Designing a nanobody against a BLUF domain-containing protein

A helical surface that mixes leucines with charged side chains poses a double problem: a binder has to cover the greasy patches without burying nearby charges unpaired. The target here, a BLUF domain-containing protein from Hyphomicrobiales, offered such a site. All structures and binding effects below were predicted by computation, and none was measured.

Target sequence: MFLFRLVFYSRSRITELGNSVAKEMRAILDASVRNNPPAGLTGALIFNDQYFAQILEGDRAAVTRSFCKIAADPRHSNQVIVEAKPIEQRMFTDWSMAYAGHSDEIDLLYLKHSVTIGLNPRTMTAASLTAFIADLVRSDARVAHTSISQSGDAISGPRIAPAAKKSAAG

Starting nanobody: EVQLVESGGGLVQAGGSLRLFCAASGFTLEKEFTAWLRQAPGKRREWVALITDTGKIFYADSVKDRFTISRDNAKNTVSLQMNSLKPEDTAIYFCARSSDNGDLLWGQGTQVTVSS

The predicted pose of the binder on its target:
């Protein structure tokens, strides 16, 4: 296996096309749950009304096939690869999805990685975008994840959190 | 146990100054992302000053040139010097830290009240 990481972002067309964000994110999650584990793909997807940003990890052939399918999806456009490189070990153990919204917790993560409020992948370095995605899917902003475990384990269904709750004391 | 504790808040007249402190225990603040945020009554929490893991400092426009953030590694504290205070600076002030893993830690806050 030639372990590979691809980091990219794109402009969301979901609301532009008149579609429900919640419905389309459920469809993306269901497809990812079905397709990513058998292909050995891990990583993360983050989204808001304007952008998708994604990390895919796995064998380079599997990552490439998945990217080509993702790039052809009409729910987004203007795909930009920020980084594509061989890796020694995975950063992600499963595939996760998070909403890039606004809360005390999420706003602090924006400030940490871009010194601005809101997701602006066009102005972020590969390192900053990768670290932001990783932090966001480990936070209360995570809305879903897959679990790859021993044979026969069911992939957990999507976990849709309400708006991220405050994490500050007092 | 890891925690942040803010202190130094109080009542001050407009045009006055206060210095806030954020003391860390259970971990070291050096090379950690740290921010001061504030929440006025009925408003969302907003950031005011931050220091990055590489030591770069940024301020919100509303406090630029009036507030100064600094870190004292020997005392394991971050402070906020607030000068030329205005009534609109009245808020609960929080410090927050984000670790390399993205773990967030918040203090309980300290009240600053600026009378006109």
């Amino acid at each position: 296996m030639f372990l590979f990481r691809l980091v990219f972002y794109s402009r969301s067309r979901i609301t532009e096309l008149g579609n429900s964000v919640a419905k389309e994110m459920r469809a993306i999650l269901d497809a990812s749950v079905r397709n990513n584990p058998p292909a050995g793909l891990t990583g993360a997807l983050i989204f808001n009304d304007q952008y998708f940003a994604q990390i895919l990890e796995g064998d380079r052939a599997a990552v490439t096939r998945s990217f080509c399918k993702i790039a052809a999806d009409p729910r987004h456009s203007n795909q930009v690869i920020v980084e594509a490189k061989p890796i020694e070990q995975r950063m992600f153990t499963d595939w996760s999805m998070a909403y890039a919204g606004h809360s005390d917790e999420i706003d602090l993560l924006y400030l940490k990685h871009s010194v601005t409020i809101g997701l602006n992948p066009r102005t972020m370095t590969a390192a900053s975008l990768t670290a932001f995605i990783a932090d966001l899917v480990r936070s209360d902003a995570r809305v879903a994840h897959t679990s790859i475990s021993q044979s026969g384990d069911a992939i957990s269904g999507p976990r849709i959190a309400p708006a991220a709750k405050k994490s500050a004391a007092g | 146990e890891v925690q942040l504790v803010e202190s130094g808040g109080g009542l001050v007249q407009a045009g006055g100054s206060l210095r806030l402190f954020c003391a860390a225990s259970g971990f070291t603040l050096e090379k950690e992302f740290t921010a001061w945020l504030r929440q006025a009554p009925g408003k969302r929490r907003e950031w005011v000053a931050l220091i990055t893991d590489t030591g770069k400092i940024f301020y919100a426009d509303s406090v630029k040139d009036r507030f100064t953030i600094s870190r004292d590694n020997a005392k394991n504290t971050v402070s906020l010097q607030m000068n030329s205070l205005k009534p609109e600076d009245t808020a609960i002030y929080f410090c927050a830290r984000s670790s390399d893993n993205g773990d967030l830690l918040w203090g309980q806050g300290t009240q600053v009240t600026v009378s006109s």

Residues are numbered sequentially along each chain, without an antibody numbering scheme. Every edit was made in the binder and judged against the best design so far, called the working design.

The first step was D103Q, at a CDR3 aspartate with no steady target contact. According to the structural model, it decreased binding. The variant had no reliable pose, leaving no contacts to explain the result, and the starting nanobody remained the working design.

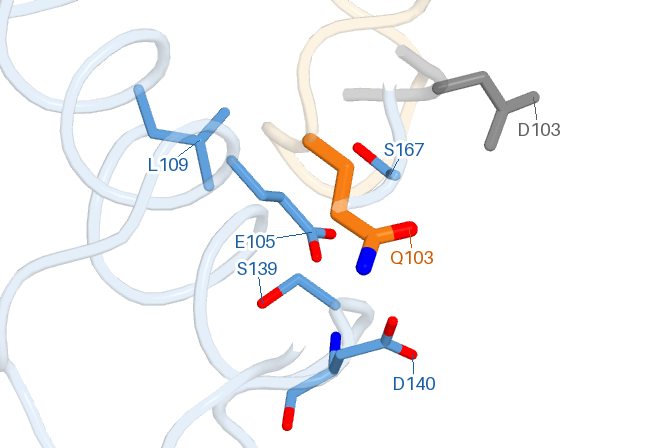
D103Q overlaid on the earlier pose near target E105, L109 and D140, with the old side chain gray, the new one orange and target residues blue. Dashes in these pictures mark polar contacts in a single prediction; the text follows the consensus of the predictions, so the two can differ.

The second step combined S99D, D103Q and L104V in CDR3. S99 had made a backbone hydrogen bond to target K112, D103 had no stable partner, and L104 had rested against target E105 and L108. Together these edits were predicted to favor binding strongly, and all three were carried forward. D99 and V104 kept their predecessors' contacts, while Q103 hydrogen-bonded to the backbone of target R138. Binder G102 gained a backbone hydrogen bond to target D135, and binder W106 lost touch with target L108. Since D103Q alone had fared worse, the gain apparently needed one or both companions, perhaps to reposition the loop.

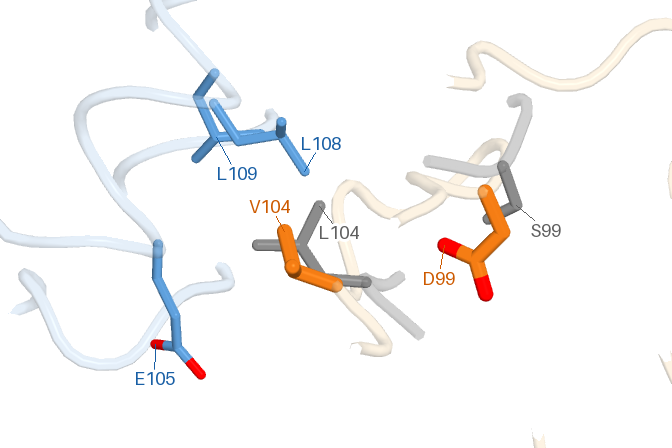
L104V and S99D, with target E105, L108 and L109.

The third step paired D53Y with S98Y. D53 in CDR2 had only grazed target K112, whereas S98 in CDR3 had both packed against it and hydrogen-bonded to it. Bearing these substitutions, the binder was predicted to bind much less strongly, and they were dropped. The pose changed: Y53 met target K165, and Y98 lay against target L111, T116 and I117, hydrogen-bonding to the backbone of V115. The bulky rings may not have fitted the earlier arrangement.

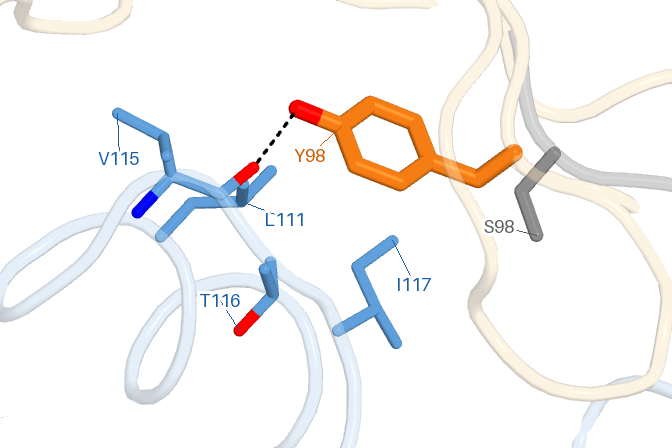
S98Y with target L111, V115, T116 and I117, the old binder overlaid on the new pose.

The fourth step made L50G, F58I and G102M. In CDR2, L50 had covered target L111 and F58 had covered target V115, while G102 had supplied the backbone bond to target D135. Set against the working design, this variant was a far weaker predicted binder and was discarded. No dependable pose emerged. Lost hydrophobic cover or crowding at the former glycine could each have been responsible.

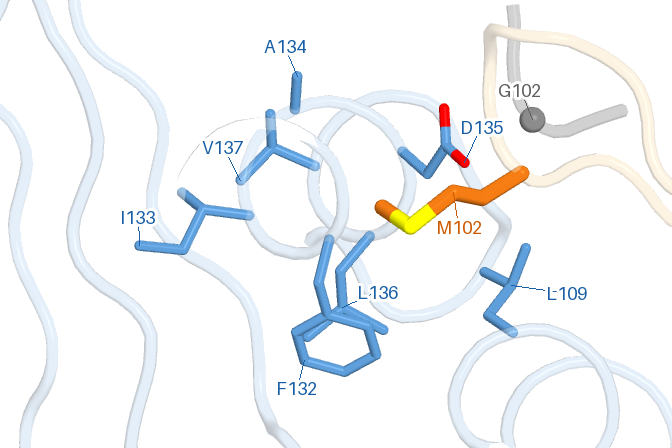
G102M overlaid on the earlier pose near target L109, F132 and D135.

The fifth step tried F58E and V104L, replacing the ring against target V115 and the valine against target E105 and L108. The pair was likely to be highly detrimental to binding and was not kept. The model could not place the variant with confidence. Glutamate is a poor partner for a nonpolar valine, though the longer leucine may also have disturbed CDR3.

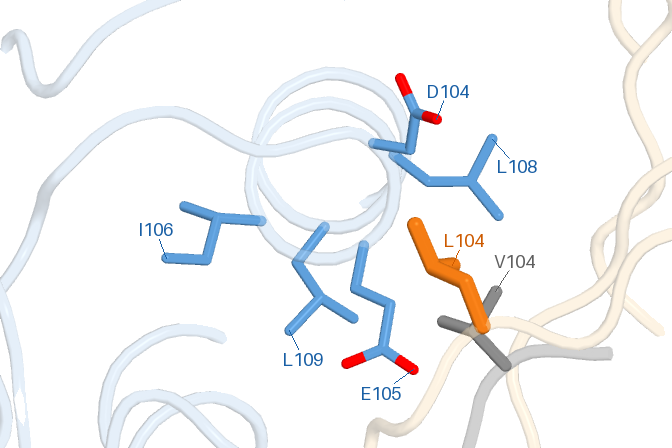
V104L overlaid on the earlier pose near target E105, L108 and L109.

The sixth step brought together F33L, L50G and D53P. F33 in CDR1 had spanned target L108, L111 and K112, L50 had shared L111, and D53 had brushed K112. In the model, these edits sharply decreased binding, so the working design stood. The pose was uncertain. Shrinking two side chains around target L111 plausibly left it poorly covered, and proline may have strained CDR2.

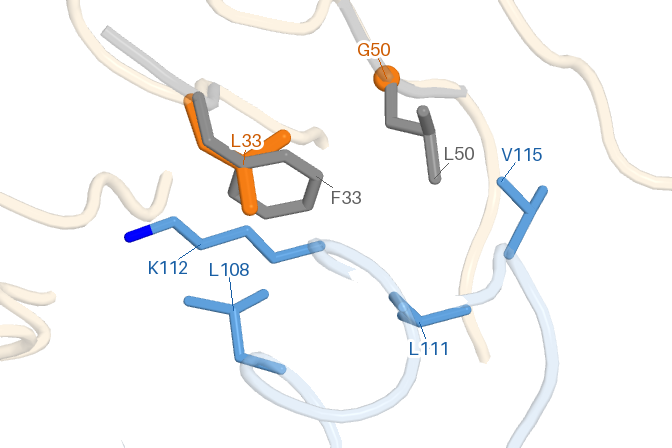
F33L and L50G overlaid on the earlier pose near target L108, L111, K112 and V115.

The seventh step introduced T54E and N101R. T54 in CDR2 had no lasting target contact, and N101 in CDR3 had only skimmed target D135 and R138. These edits favored predicted binding, and both joined the working design. E54 still had no steady partner and R101 remained at the fringe of the same two residues, so the contacts did not explain the gain. Arginine might have felt a loose attraction to target D135, but neither edit was tested alone.

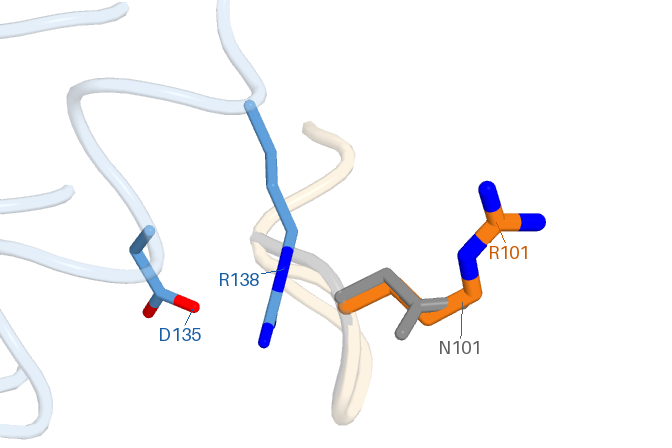
N101R with target D135 and R138, the old binder overlaid on the new pose.

The eighth step combined A35G, R97S and R101K. A35 in CDR1 and R97 in CDR3 had lain at the edge of target L108, and R101 at the edge of target D135 and R138. With these substitutions the binder was expected to bind far less strongly, and they were set aside. No convincing pose was found. Such light contacts explained little, although A35 and R97 may have supported the binder's own loops.

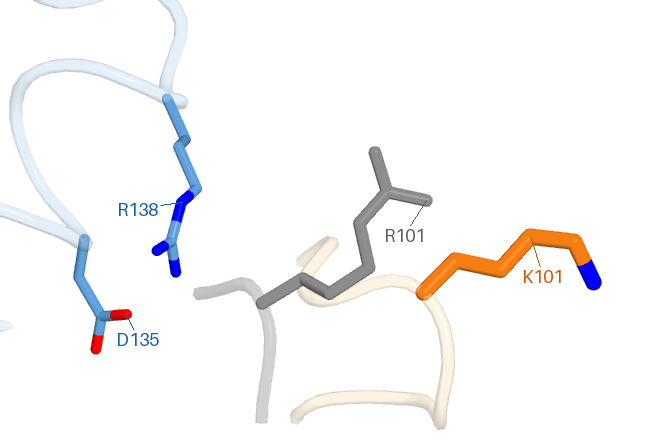
R101K overlaid on the earlier pose near target D135 and R138.

The ninth step was F33D with R97F. F33 had lain across target L108, L111 and K112, while R97 had scarcely reached L108. The variant was computed to be a much weaker binder than the working design and was rejected. It lacked a trustworthy pose. Trading an aromatic ring for a carboxylate beside two leucines was probably costly, although R97F could have contributed.

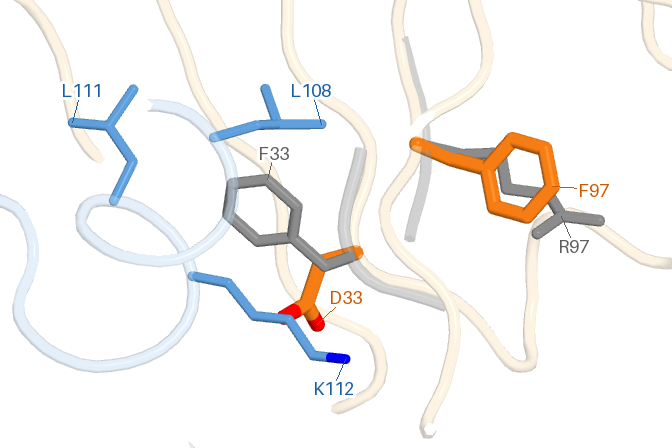
F33D and R97F overlaid on the earlier pose near target L108, L111 and K112.

The tenth step made A35S, R101Y and G102S. A35 had grazed target L108, R101 had grazed target D135 and R138, and G102 had bonded to D135 through its backbone. The set was likely to be very harmful to binding and was left behind. The model settled on no clear pose. Even a small side chain at 102 may have hindered the backbone's approach, but the other edits clouded that inference.

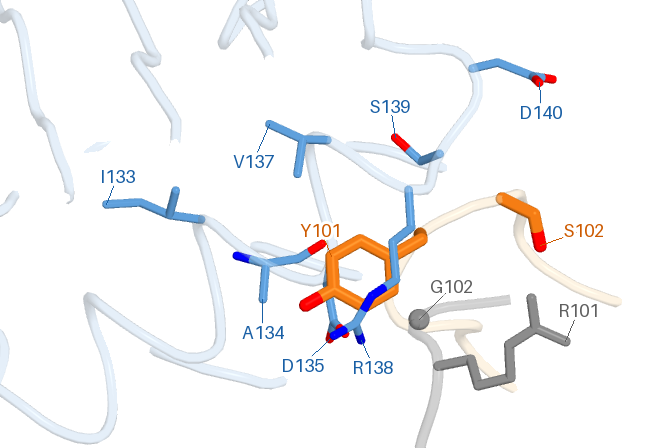
R101Y and G102S overlaid on the earlier pose near target D135, V137 and R138.

The eleventh step paired F33I with V104L. F33 had covered target L108, L111 and K112, and V104 by then touched target E105, L108 and L109. According to the model, binding fell steeply, and neither edit was retained. There was no reliable pose to inspect. Both swaps were hydrophobic for hydrophobic, which suggested that shape mattered in at least one of these positions.

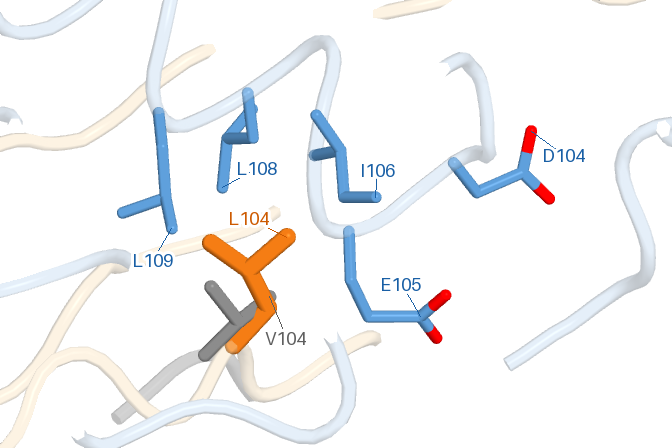
V104L overlaid on the earlier pose near target D104, E105, L108 and L109.

The twelfth step tried F58L, A96K and S98R. F58 had rested on target V115, A96 in CDR3 on target L108, and S98 on target K112, with a hydrogen bond. These edits strongly disfavored predicted binding and were abandoned. The variant could not be placed reliably. Two long cations may have crowded target L108 and repelled K112, and the lost ring at 58 may have added to the cost.

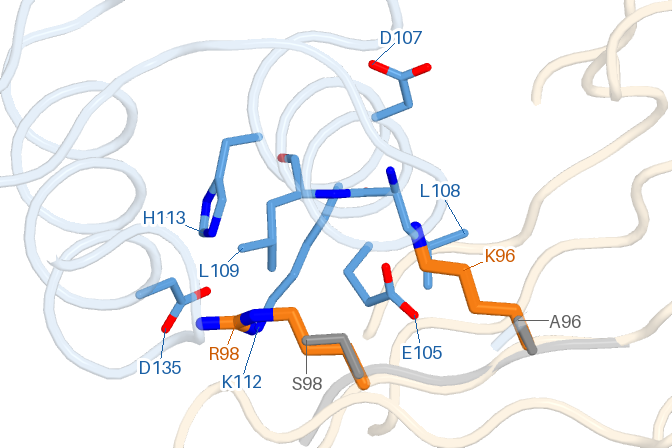
S98R and A96K overlaid on the earlier pose near target E105, L108 and K112.

The thirteenth step was D99T alone, at the residue whose backbone bonded to target K112. Carrying threonine, the binder was predicted to bind less strongly, so aspartate stayed. T99 kept the same bond, and the contacts therefore offered no explanation. Aspartate may have helped through loop shape or longer-range electrostatics.

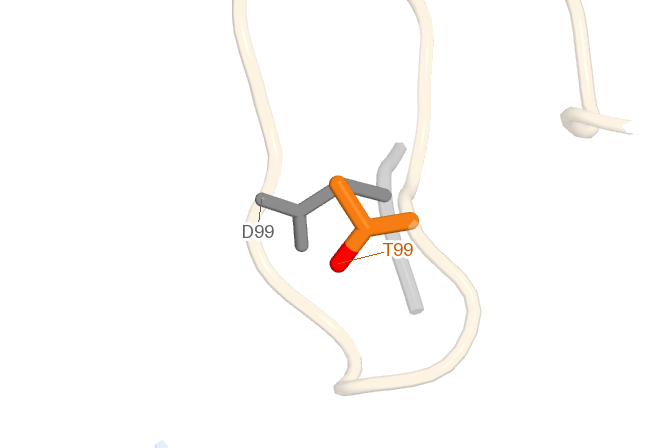
D99T, with no target residue close enough to be drawn.

The fourteenth step was S98V, replacing the serine that touched and hydrogen-bonded to target K112. Against the working design, the variant was a stronger predicted binder, and the edit was adopted. V98 gave up the hydrogen bond but packed against both target L108 and K112. Binder L37 gained contact with target L108 and binder W106 with target E105, while binder F33 and A96 released L108 and V104 released L109. A compact nonpolar group probably suited the space between the leucine and the lysine's hydrocarbon stem, where tyrosine and arginine may have been too large.

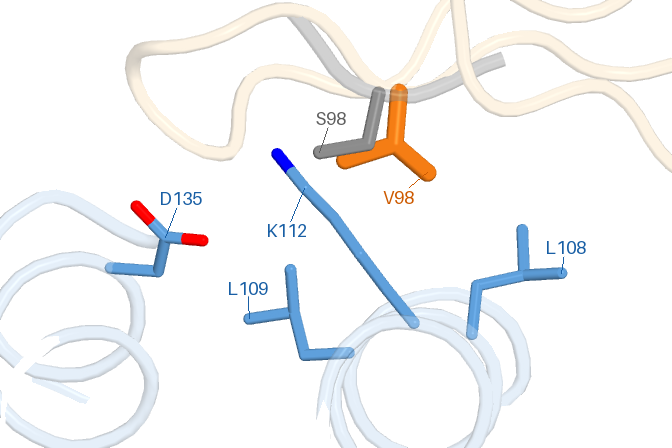
S98V with target L108, L109, K112 and D135.

The fifteenth step was G102E, at the glycine whose backbone bonded to target D135. This edit was likely to be severely detrimental to binding, and glycine was kept. No credible pose remained. Glutamate could have been repelled by D135, but the variants containing methionine or serine here had also fared far worse, so a need for glycine's small size or flexibility fitted all three better.

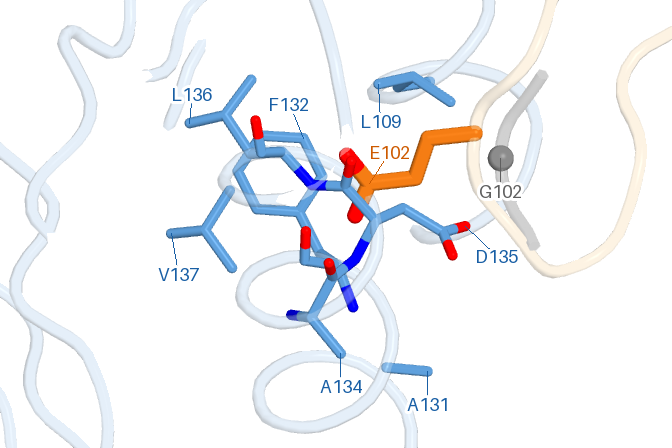
G102E overlaid on the earlier pose near target L109, F132 and D135.

The best design overall carried T54E, S98V, S99D, N101R, D103Q and L104V. It was predicted to bind far better than the start, with a confidently modelled interface.

Final nanobody: EVQLVESGGGLVQAGGSLRLFCAASGFTLEKEFTAWLRQAPGKRREWVALITDEGKIFYADSVKDRFTISRDNAKNTVSLQMNSLKPEDTAIYFCARVDDRGQVLWGQGTQVTVSS

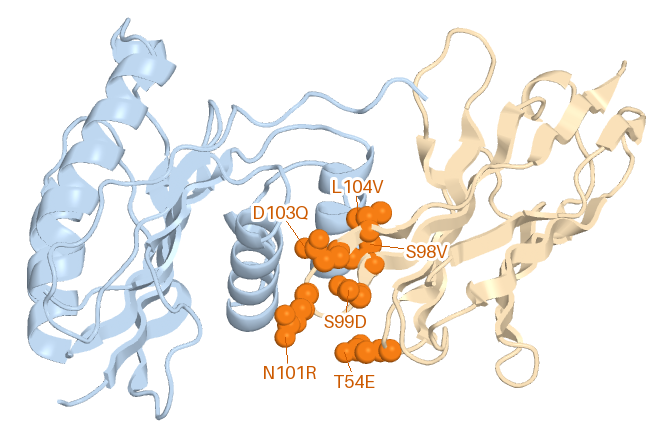
The whole final complex, with the target pale blue, the binder pale orange and side chains that differ from the start as orange spheres.

The predictions favored a closely fitted hydrophobic cover over target L108, L111, V115 and the stem of K112. The binder supplied it with aromatic F33 and F58, aliphatic L50, compact V98 and V104, and framework L37, W47 and W106. At the rim, framework R44 and R45 formed salt bridges with target D107 and D104, respectively, though neither was varied. CDR3 added backbone hydrogen bonds from D99 to target K112, R101 to target R138 and G102 to target D135, and Q103 bonded to the backbone of R138.

Single edits supported valine over serine at binder position 98, aspartate over threonine at 99 and glycine over glutamate at 102, while glutamine at 103 was favored only alongside D99 and V104. Less certainly, because the edits came in groups, the predictions argued against shrinking or charging the hydrophobic residues at 33, 50 and 58, putting long side chains at 96 or 98, restoring leucine at 104, or adding any side chain at 102.